Editing a nanobody against a HicB family antitoxin

The target was a type II toxin-antitoxin system HicB family antitoxin from unclassified Syntrophobacterales, possibly just one domain of it.

Target sequence: MGQIYTALIRKSKLEYVAVCLELNITARGTDIADIETNLKNAIEVYLEDVKEHPETIVSPISTEELIEFLV

Starting nanobody, numbered sequentially like the target: QVQLVETGGGLVQAGGSLRLSCVASGGTSSIYDVGWFRQAPGKERDFVAGIRWRSGRTYYQDSVKGRFTISRDNAKNTVYLQMNSLKPEDTAVYYCKALVLTNPSSLDFDSVWGRGTLVTVSS

Modelled complex:
């Protein structure tokens, strides 16, 4: 069964910005399709890296970081 | 920081072959994925093929599977797209894109695009 991840996407002046809440990964893109692709690839690359480096600590976004993202 | 330059585009007859190159420079240790995209006149930019930087795993749009091969030369920081059995519908500007980690102390990713190289496939 695949892991479900939660993304918040917002538009900033010239680009889209997204954050994966569970992994605290952020990505940028030029449109909705681009940002979805970029965040998905970032998550996949990160998870591949964690498998090879099991010492990696995975932490979700903090409330403080989430508030900063939304403003 | 990371810069990408595409080369190898040109005019080729249908059924022919062409090899595109994407040379990466500046901060290449921050690259996590490289892909090729293409944009035909009046159309949206479409994914073609990609390669995971560290693992070497490749992945392709269905319409190019078996015809196109993406590969990487680590010593030259270069990603290649070998295009075989070309069709007129492959005519497009081809762009190289890198997924990069922009801050070594966080998980902030961005993408870098090359300027593109034109491929024209005549019938």
């Amino acid at each position: 069964m695949g892991q479900i991840y939660t993304a918040l996407i917002r538009k900033s002046k010239l680009e889209y910005v997204a954050v994966c809440l569970e992994l605290n990964i952020t990505a940028r893109g030029t449109d909705i399709a681009d940002i979805e692709t970029n965040l998905k690839n970032a998550i996949e690359v990160y998870l591949e890296d964690v498998k090879e480096h099991p010492e990696t600590i995975v932490s979700p976004i903090s409330t403080e970081e989430l508030i900063e993202f939304l403003v | 920081q990371v810069q990408l330059v595409e080369t190898g585009g040109g005019l080729v007859q249908a059924g022919g072959s062409l090899r595109l190159s994407c040379v990466a420079s500046g901060g290449t240790s921050s690259i996590y994925d490289v892909g090729w995209f293409r944009q035909a006149p009046g159309k949206e930019r479409d994914f073609v093929a990609g390669i995971r930087w560290r693992s070497g795993r490749t992945y392709y749009q269905d319409s190019v599977k078996g015809r196109f091969t993406i590969s990487r030369d680590n010593a030259k920081n270069t990603v290649y797209l070998q295009m075989n059995s070309l069709k007129p519908e492959d005519t497009a500007v081809y762009y190289c894109k890198a997924l990069v980690l922009t801050n070594p102390s966080s998980l902030d990713f961005d993408s870098v695009w090359g300027r593109g190289t034109l491929v024209t496939v005549s019938s």

All structures and outcomes here came from computational prediction of the interface, and none were measured.

The first design combined Y32L, W53L and R57K in the binder, and it was predicted to bind about as tightly as before. In CDR1, leucine packed against the target's helical V45 just as tyrosine had. In CDR2, neither residue at position 53 made steady contact, while K57 only grazed the target's E48, where arginine had formed a salt bridge. The weakened contact had no evident net cost in this combination. The starting sequence remained the baseline.

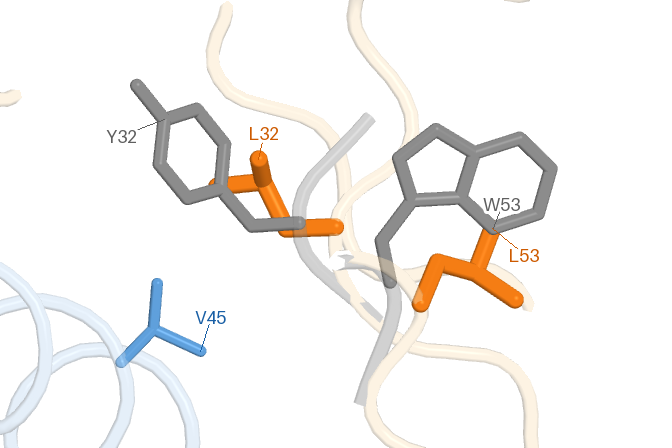
Binder edits Y32L and W53L near target V45, with old side chains gray, new ones orange and target residues blue. Dashes in these pictures mark polar contacts in a single prediction; some don't hold up in repeat predictions, and the text doesn't count them.

Under R57Q, D108H and S111N, the modelled interaction was favoured. Q57 gave up the salt bridge with E48. In CDR3, H108 kept aspartate's hydrogen bond to the target's T26 and also laid its ring against T26 and A27, in a strand. N111 hydrogen-bonded to the target's N38, which the shorter serine had only brushed. Elsewhere, the binder's Y32, D33 and R54 gained packing on the target's D49, V45 and H53 respectively, while its K97 lost contact with D34 and N38. No single edit could be credited from this comparison, but all three entered the baseline.

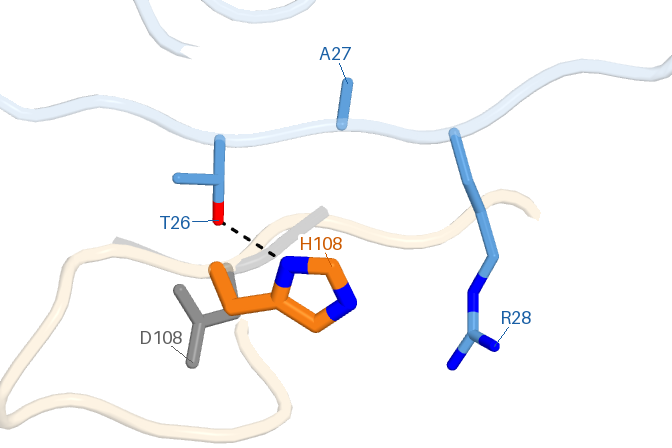
Binder edit D108H with target T26, A27 and R28.

Compared with that baseline, the binder carrying L107N and N111S showed a large loss of predicted affinity. L107 had packed on the target's N24, I25 and Y46. Asparagine kept the latter two and the backbone hydrogen bonding with T26, but lost the N24 packing. S111 hydrogen-bonded to the target's D34 as well as N38. The pose shifted, however, and the binder's Y32 and D33 lost their packing on D49 and V45. That rearrangement may have outweighed the new contacts, and neither edit was kept.

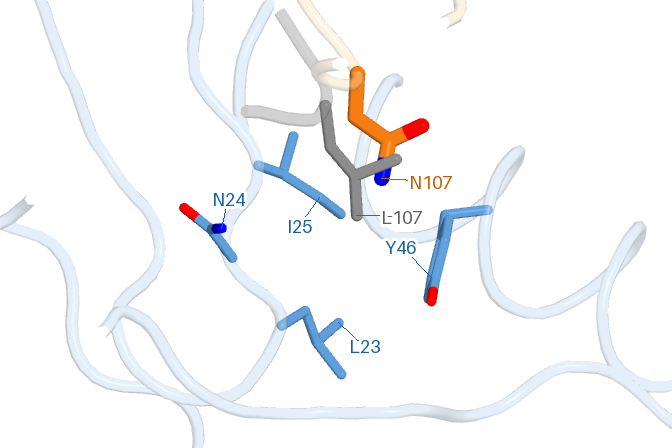
Binder edit L107N with target L23, N24, I25 and Y46.

Next came R54S in CDR2, computed to be strongly destabilizing for binding. The binder's R54 had formed a salt bridge with the target's D49, and had both hydrogen-bonded to and packed on H53 in a loop. With serine, no reliable pose emerged. Serine has neither arginine's reach nor its charge, so it probably could not hold this end of the site. The baseline kept R54.

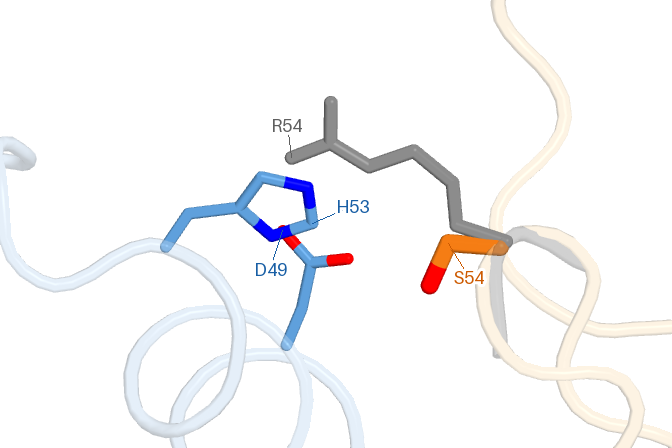
Binder edit R54S laid onto the earlier pose, with target D49 and H53.

With N111S alone, the binder was predicted to bind more loosely. Serine still hydrogen-bonded to the target's N38, but the pose shifted again. The binder's R54 gained a salt bridge with E52 and K97 regained one with D34, while the R54 hydrogen bond to H53 and the CDR1 packing on D49 and V45 went. I would infer that asparagine's extra length let it reach N38 from a better overall position. N111 stayed in the baseline.

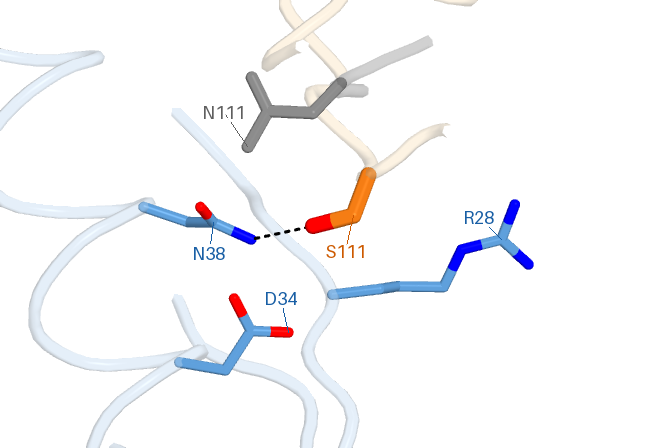
Binder edit N111S with target R28, D34 and N38.

Under D33K, L99F and D110G, binding was predicted to be strongly disfavoured. The binder's D33 had packed on V45, L99 in CDR3 on A42 and V45, and D110 had formed a salt bridge with the target's R28. The variant could not be placed with confidence. A charge reversal, a bulkier group against the helix and a deleted acidic side chain were each plausible causes, and this design could not separate them. All three were dropped.

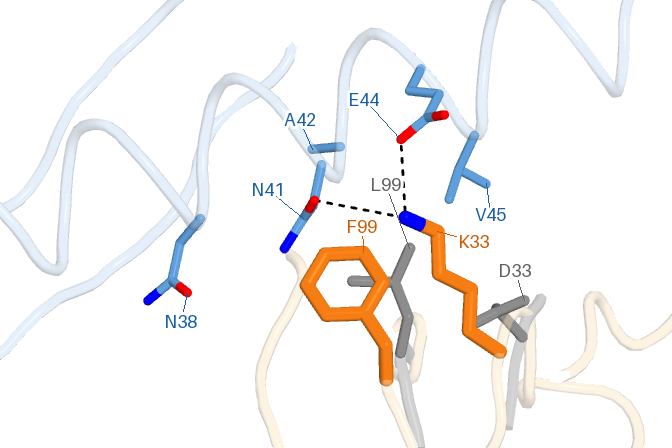
Binder edits L99F and D33K with target N38, N41, A42, E44 and V45.

Relative to the baseline, H108K brought a large drop in expected affinity. Histidine had supplied a hydrogen bond to the target's T26 and packing on T26 and A27, whereas the lysine variant had no dependable pose. A flexible lysine may have been a poor substitute for a flat ring on this strand, and its positive charge may have been unwelcome near the target's R28. Histidine was retained.

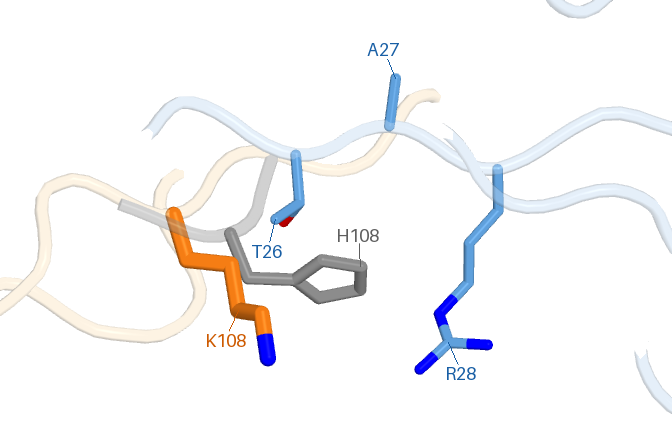
Binder edit H108K with target T26, A27 and R28.

The combination of R52D, L99A and F109G was modelled as heavily destabilizing. In CDR2, R52 had formed salt bridges with the target's E44 and E48 and packed on V45. F109 had packed on I25, A42 and Y46, spanning strand and helix, and its backbone had paired with T26. No convincing complex formed. The edits put an acid opposite glutamates and stripped away hydrophobic bulk, either of which could explain the result. The baseline stood.

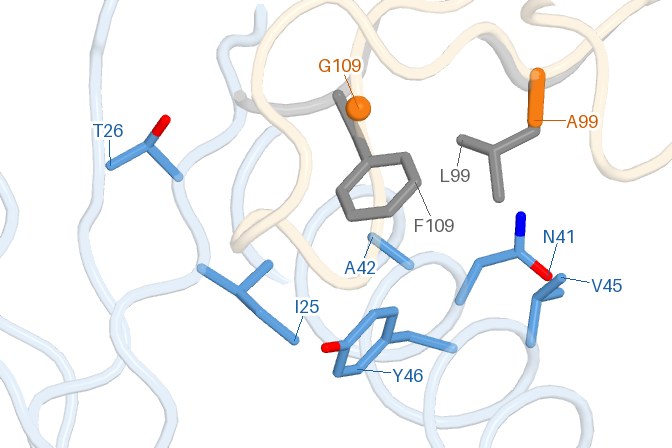
Binder edits F109G and L99A laid onto the earlier pose, with target I25, T26, N41, A42, V45 and Y46.

Once V100I was introduced in CDR3, the binder was expected to bind much as before. Neither valine nor isoleucine touched the target steadily, so the extra carbon presumably had little to act on. The binder's R54 picked up packing on D49 without a clear benefit, and the edit was not carried forward.

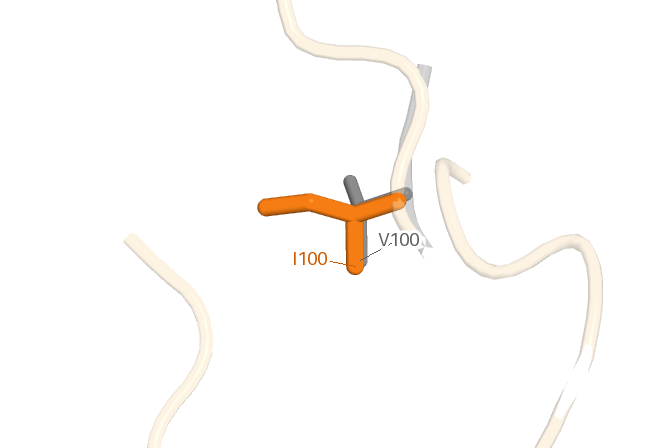
Binder edit V100I, with no target residue close enough to be drawn.

Under D33F, the computed interaction was strongly disfavoured. The binder's aspartate had packed on the target's V45, and a hydrophobic replacement might have seemed a natural partner for valine. Yet the phenylalanine variant found no trustworthy pose. The ring may have been too large for a spot already shared with the binder's Y32, R52 and L99, or it may have disturbed CDR1. D33 was kept.

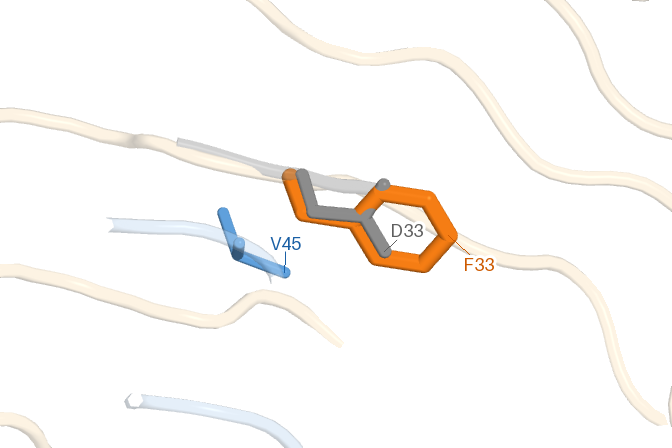
Binder edit D33F with target V45.

Against the baseline, the binder with R52N, L99R and S105A showed a steep loss of predicted affinity, and its placement was uncertain. Asparagine could not reproduce R52's salt bridges with the target's E44 and E48, and arginine put a charge where L99 had met the nonpolar A42 and V45. S105 had only skimmed the target's N24 and E65, making it a less likely culprit, though nothing was isolated. None of these edits was adopted.

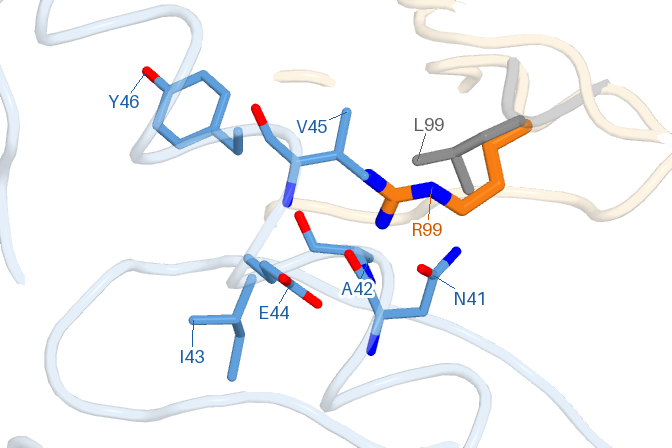
Binder edit L99R laid onto the earlier pose, with target N41, A42, I43, E44, V45 and Y46.

The reversion Q57R was predicted to stabilize binding. Glutamine had made no steady contact, while arginine restored the salt bridge with the target's E48, and the binder's R52 gained packing on that same glutamate. A long, positive side chain evidently suited this acidic stretch of helix. It also suggested that the earlier three-edit gain had come despite R57Q. R57 joined the baseline.

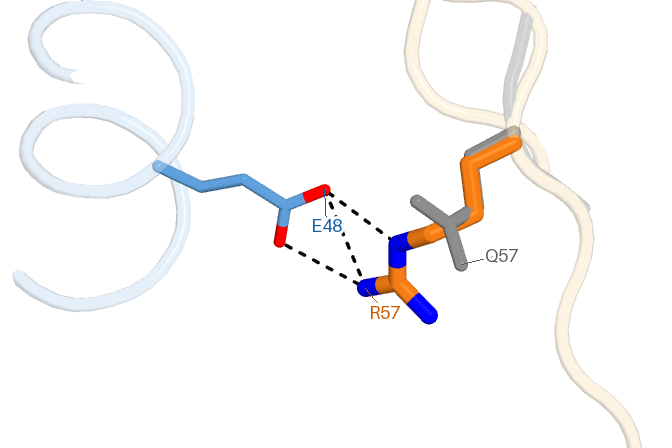
Binder edit Q57R with target E48.

With R54S, L107Y and F109R, the binder was predicted to bind far more loosely, and no credible pose was found. R54S had already been enough to do that on the previous baseline, so little could be learned about the other two. Tyrosine might have crowded L107's place against the target's I25 and Y46, and arginine would have brought charge into F109's hydrophobic patch. The baseline was unchanged.

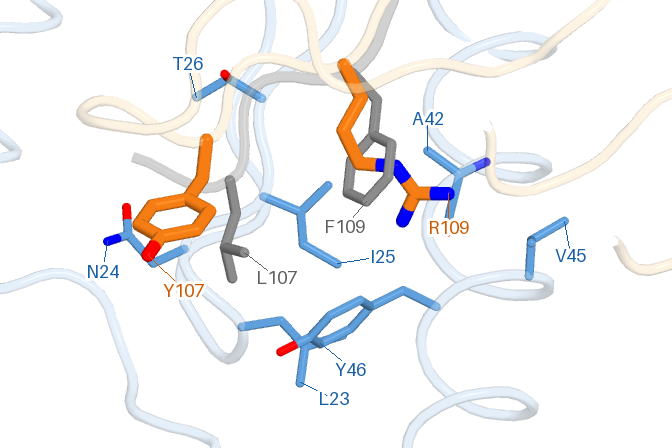
Binder edits L107Y and F109R laid onto the earlier pose, with target L23, N24, I25, T26, A42, V45 and Y46.

Under R57L, S106I and D110S, modelled binding was heavily disfavoured, again without a well-defined pose. The binder's R57 and D110 had formed salt bridges with the target's E48 and R28, and neither replacement carried a charge. Isoleucine also removed the hydroxyl of S106, which had lightly touched N24 and T26. Losing charge pairs on both helix and strand was a plausible explanation, though the blame could not be divided. The edits were discarded.

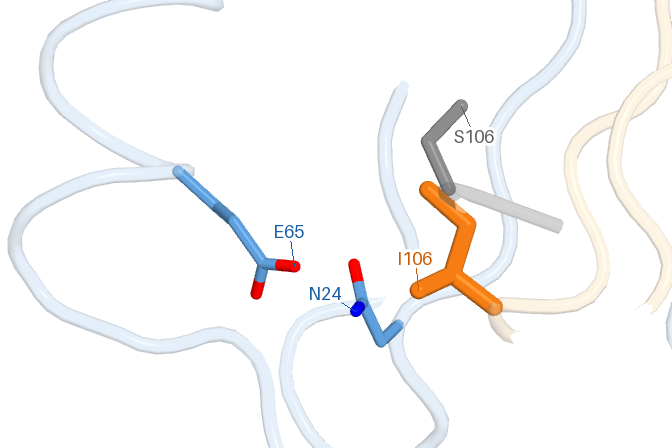
Binder edit S106I with target N24 and E65.

In comparison to the baseline, the binder carrying S106T and L107N showed a gain in predicted affinity. T106 made a backbone hydrogen bond to the target's T26, where serine had been only marginally in contact. N107 gave up leucine's packing on N24 and Y46 but hydrogen-bonded to the backbone of N24, while keeping the I25 packing and the backbone pairing with T26. CDR3 thus seemed to grip the strand through more polar contacts. L107N had fared badly alongside N111S, so its effect may have depended on its neighbours, and neither edit was tested alone. Both entered the baseline.

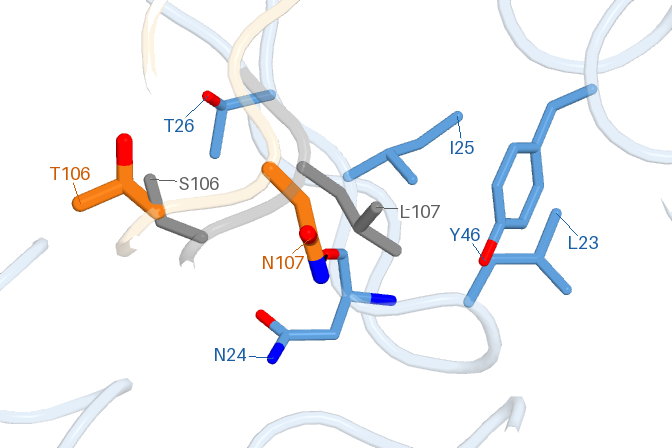
Binder edits L107N and S106T with target L23, N24, I25, T26 and Y46.

The edit R54D was computed to be severely destabilizing. It replaced the arginine that had engaged the target's D49 and H53 with a short acid, and no reliable pose resulted. Repulsion from D49 may have contributed, but neutral serine had also fared badly, so the loss of arginine's reach and positive charge was the simpler explanation. R54 was retained.

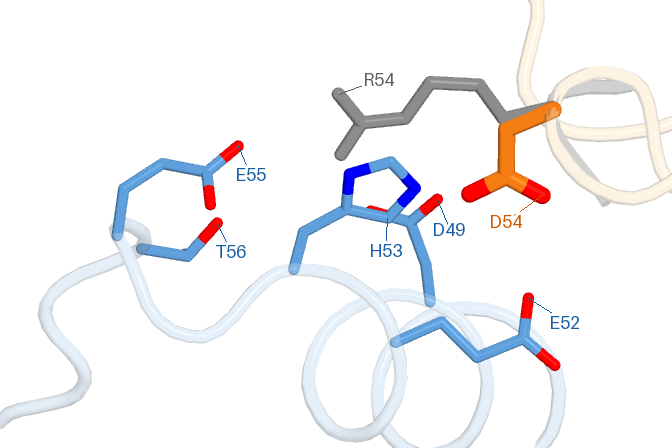
Binder edit R54D laid onto the earlier pose, with target D49, E52, H53, E55 and T56.

The best design overall carried S106T, L107N, D108H and S111N, all in CDR3. It was predicted to bind far better than the starting nanobody, with moderate confidence in the modelled interface.

Final sequence: QVQLVETGGGLVQAGGSLRLSCVASGGTSSIYDVGWFRQAPGKERDFVAGIRWRSGRTYYQDSVKGRFTISRDNAKNTVYLQMNSLKPEDTAVYYCKALVLTNPSTNHFDNVWGRGTLVTVSS

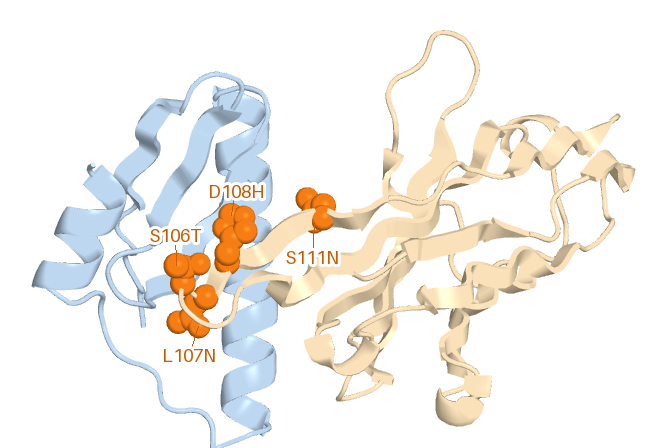
The whole final complex, with the target pale blue, the binder pale orange and side chains that differ from the start as orange spheres.

For this target, the predictions favoured arginines at binder positions 52, 54 and 57, facing the acidic E44, E48 and D49. Single edits supported 54 and 57, while 52 changed only in combinations. The nonpolar surface of target I25, A42, V45 and Y46 appeared to suit leucine at binder position 99 and phenylalanine at 109, with Y32 and a compact D33 beside V45. Along the target's strand, the favoured CDR3 paired its backbone with T26, offered T106, N107 and the H108 ring, and set the acidic D110 against R28. Asparagine at 111 did better than serine opposite the target's N38.

The predictions argued against serine or aspartate at binder position 54, phenylalanine at 33 and lysine at 108. Less directly, they also argued against removing the charges at 52 and 110, or changing the size or charge of the hydrophobic residues at 99 and 109.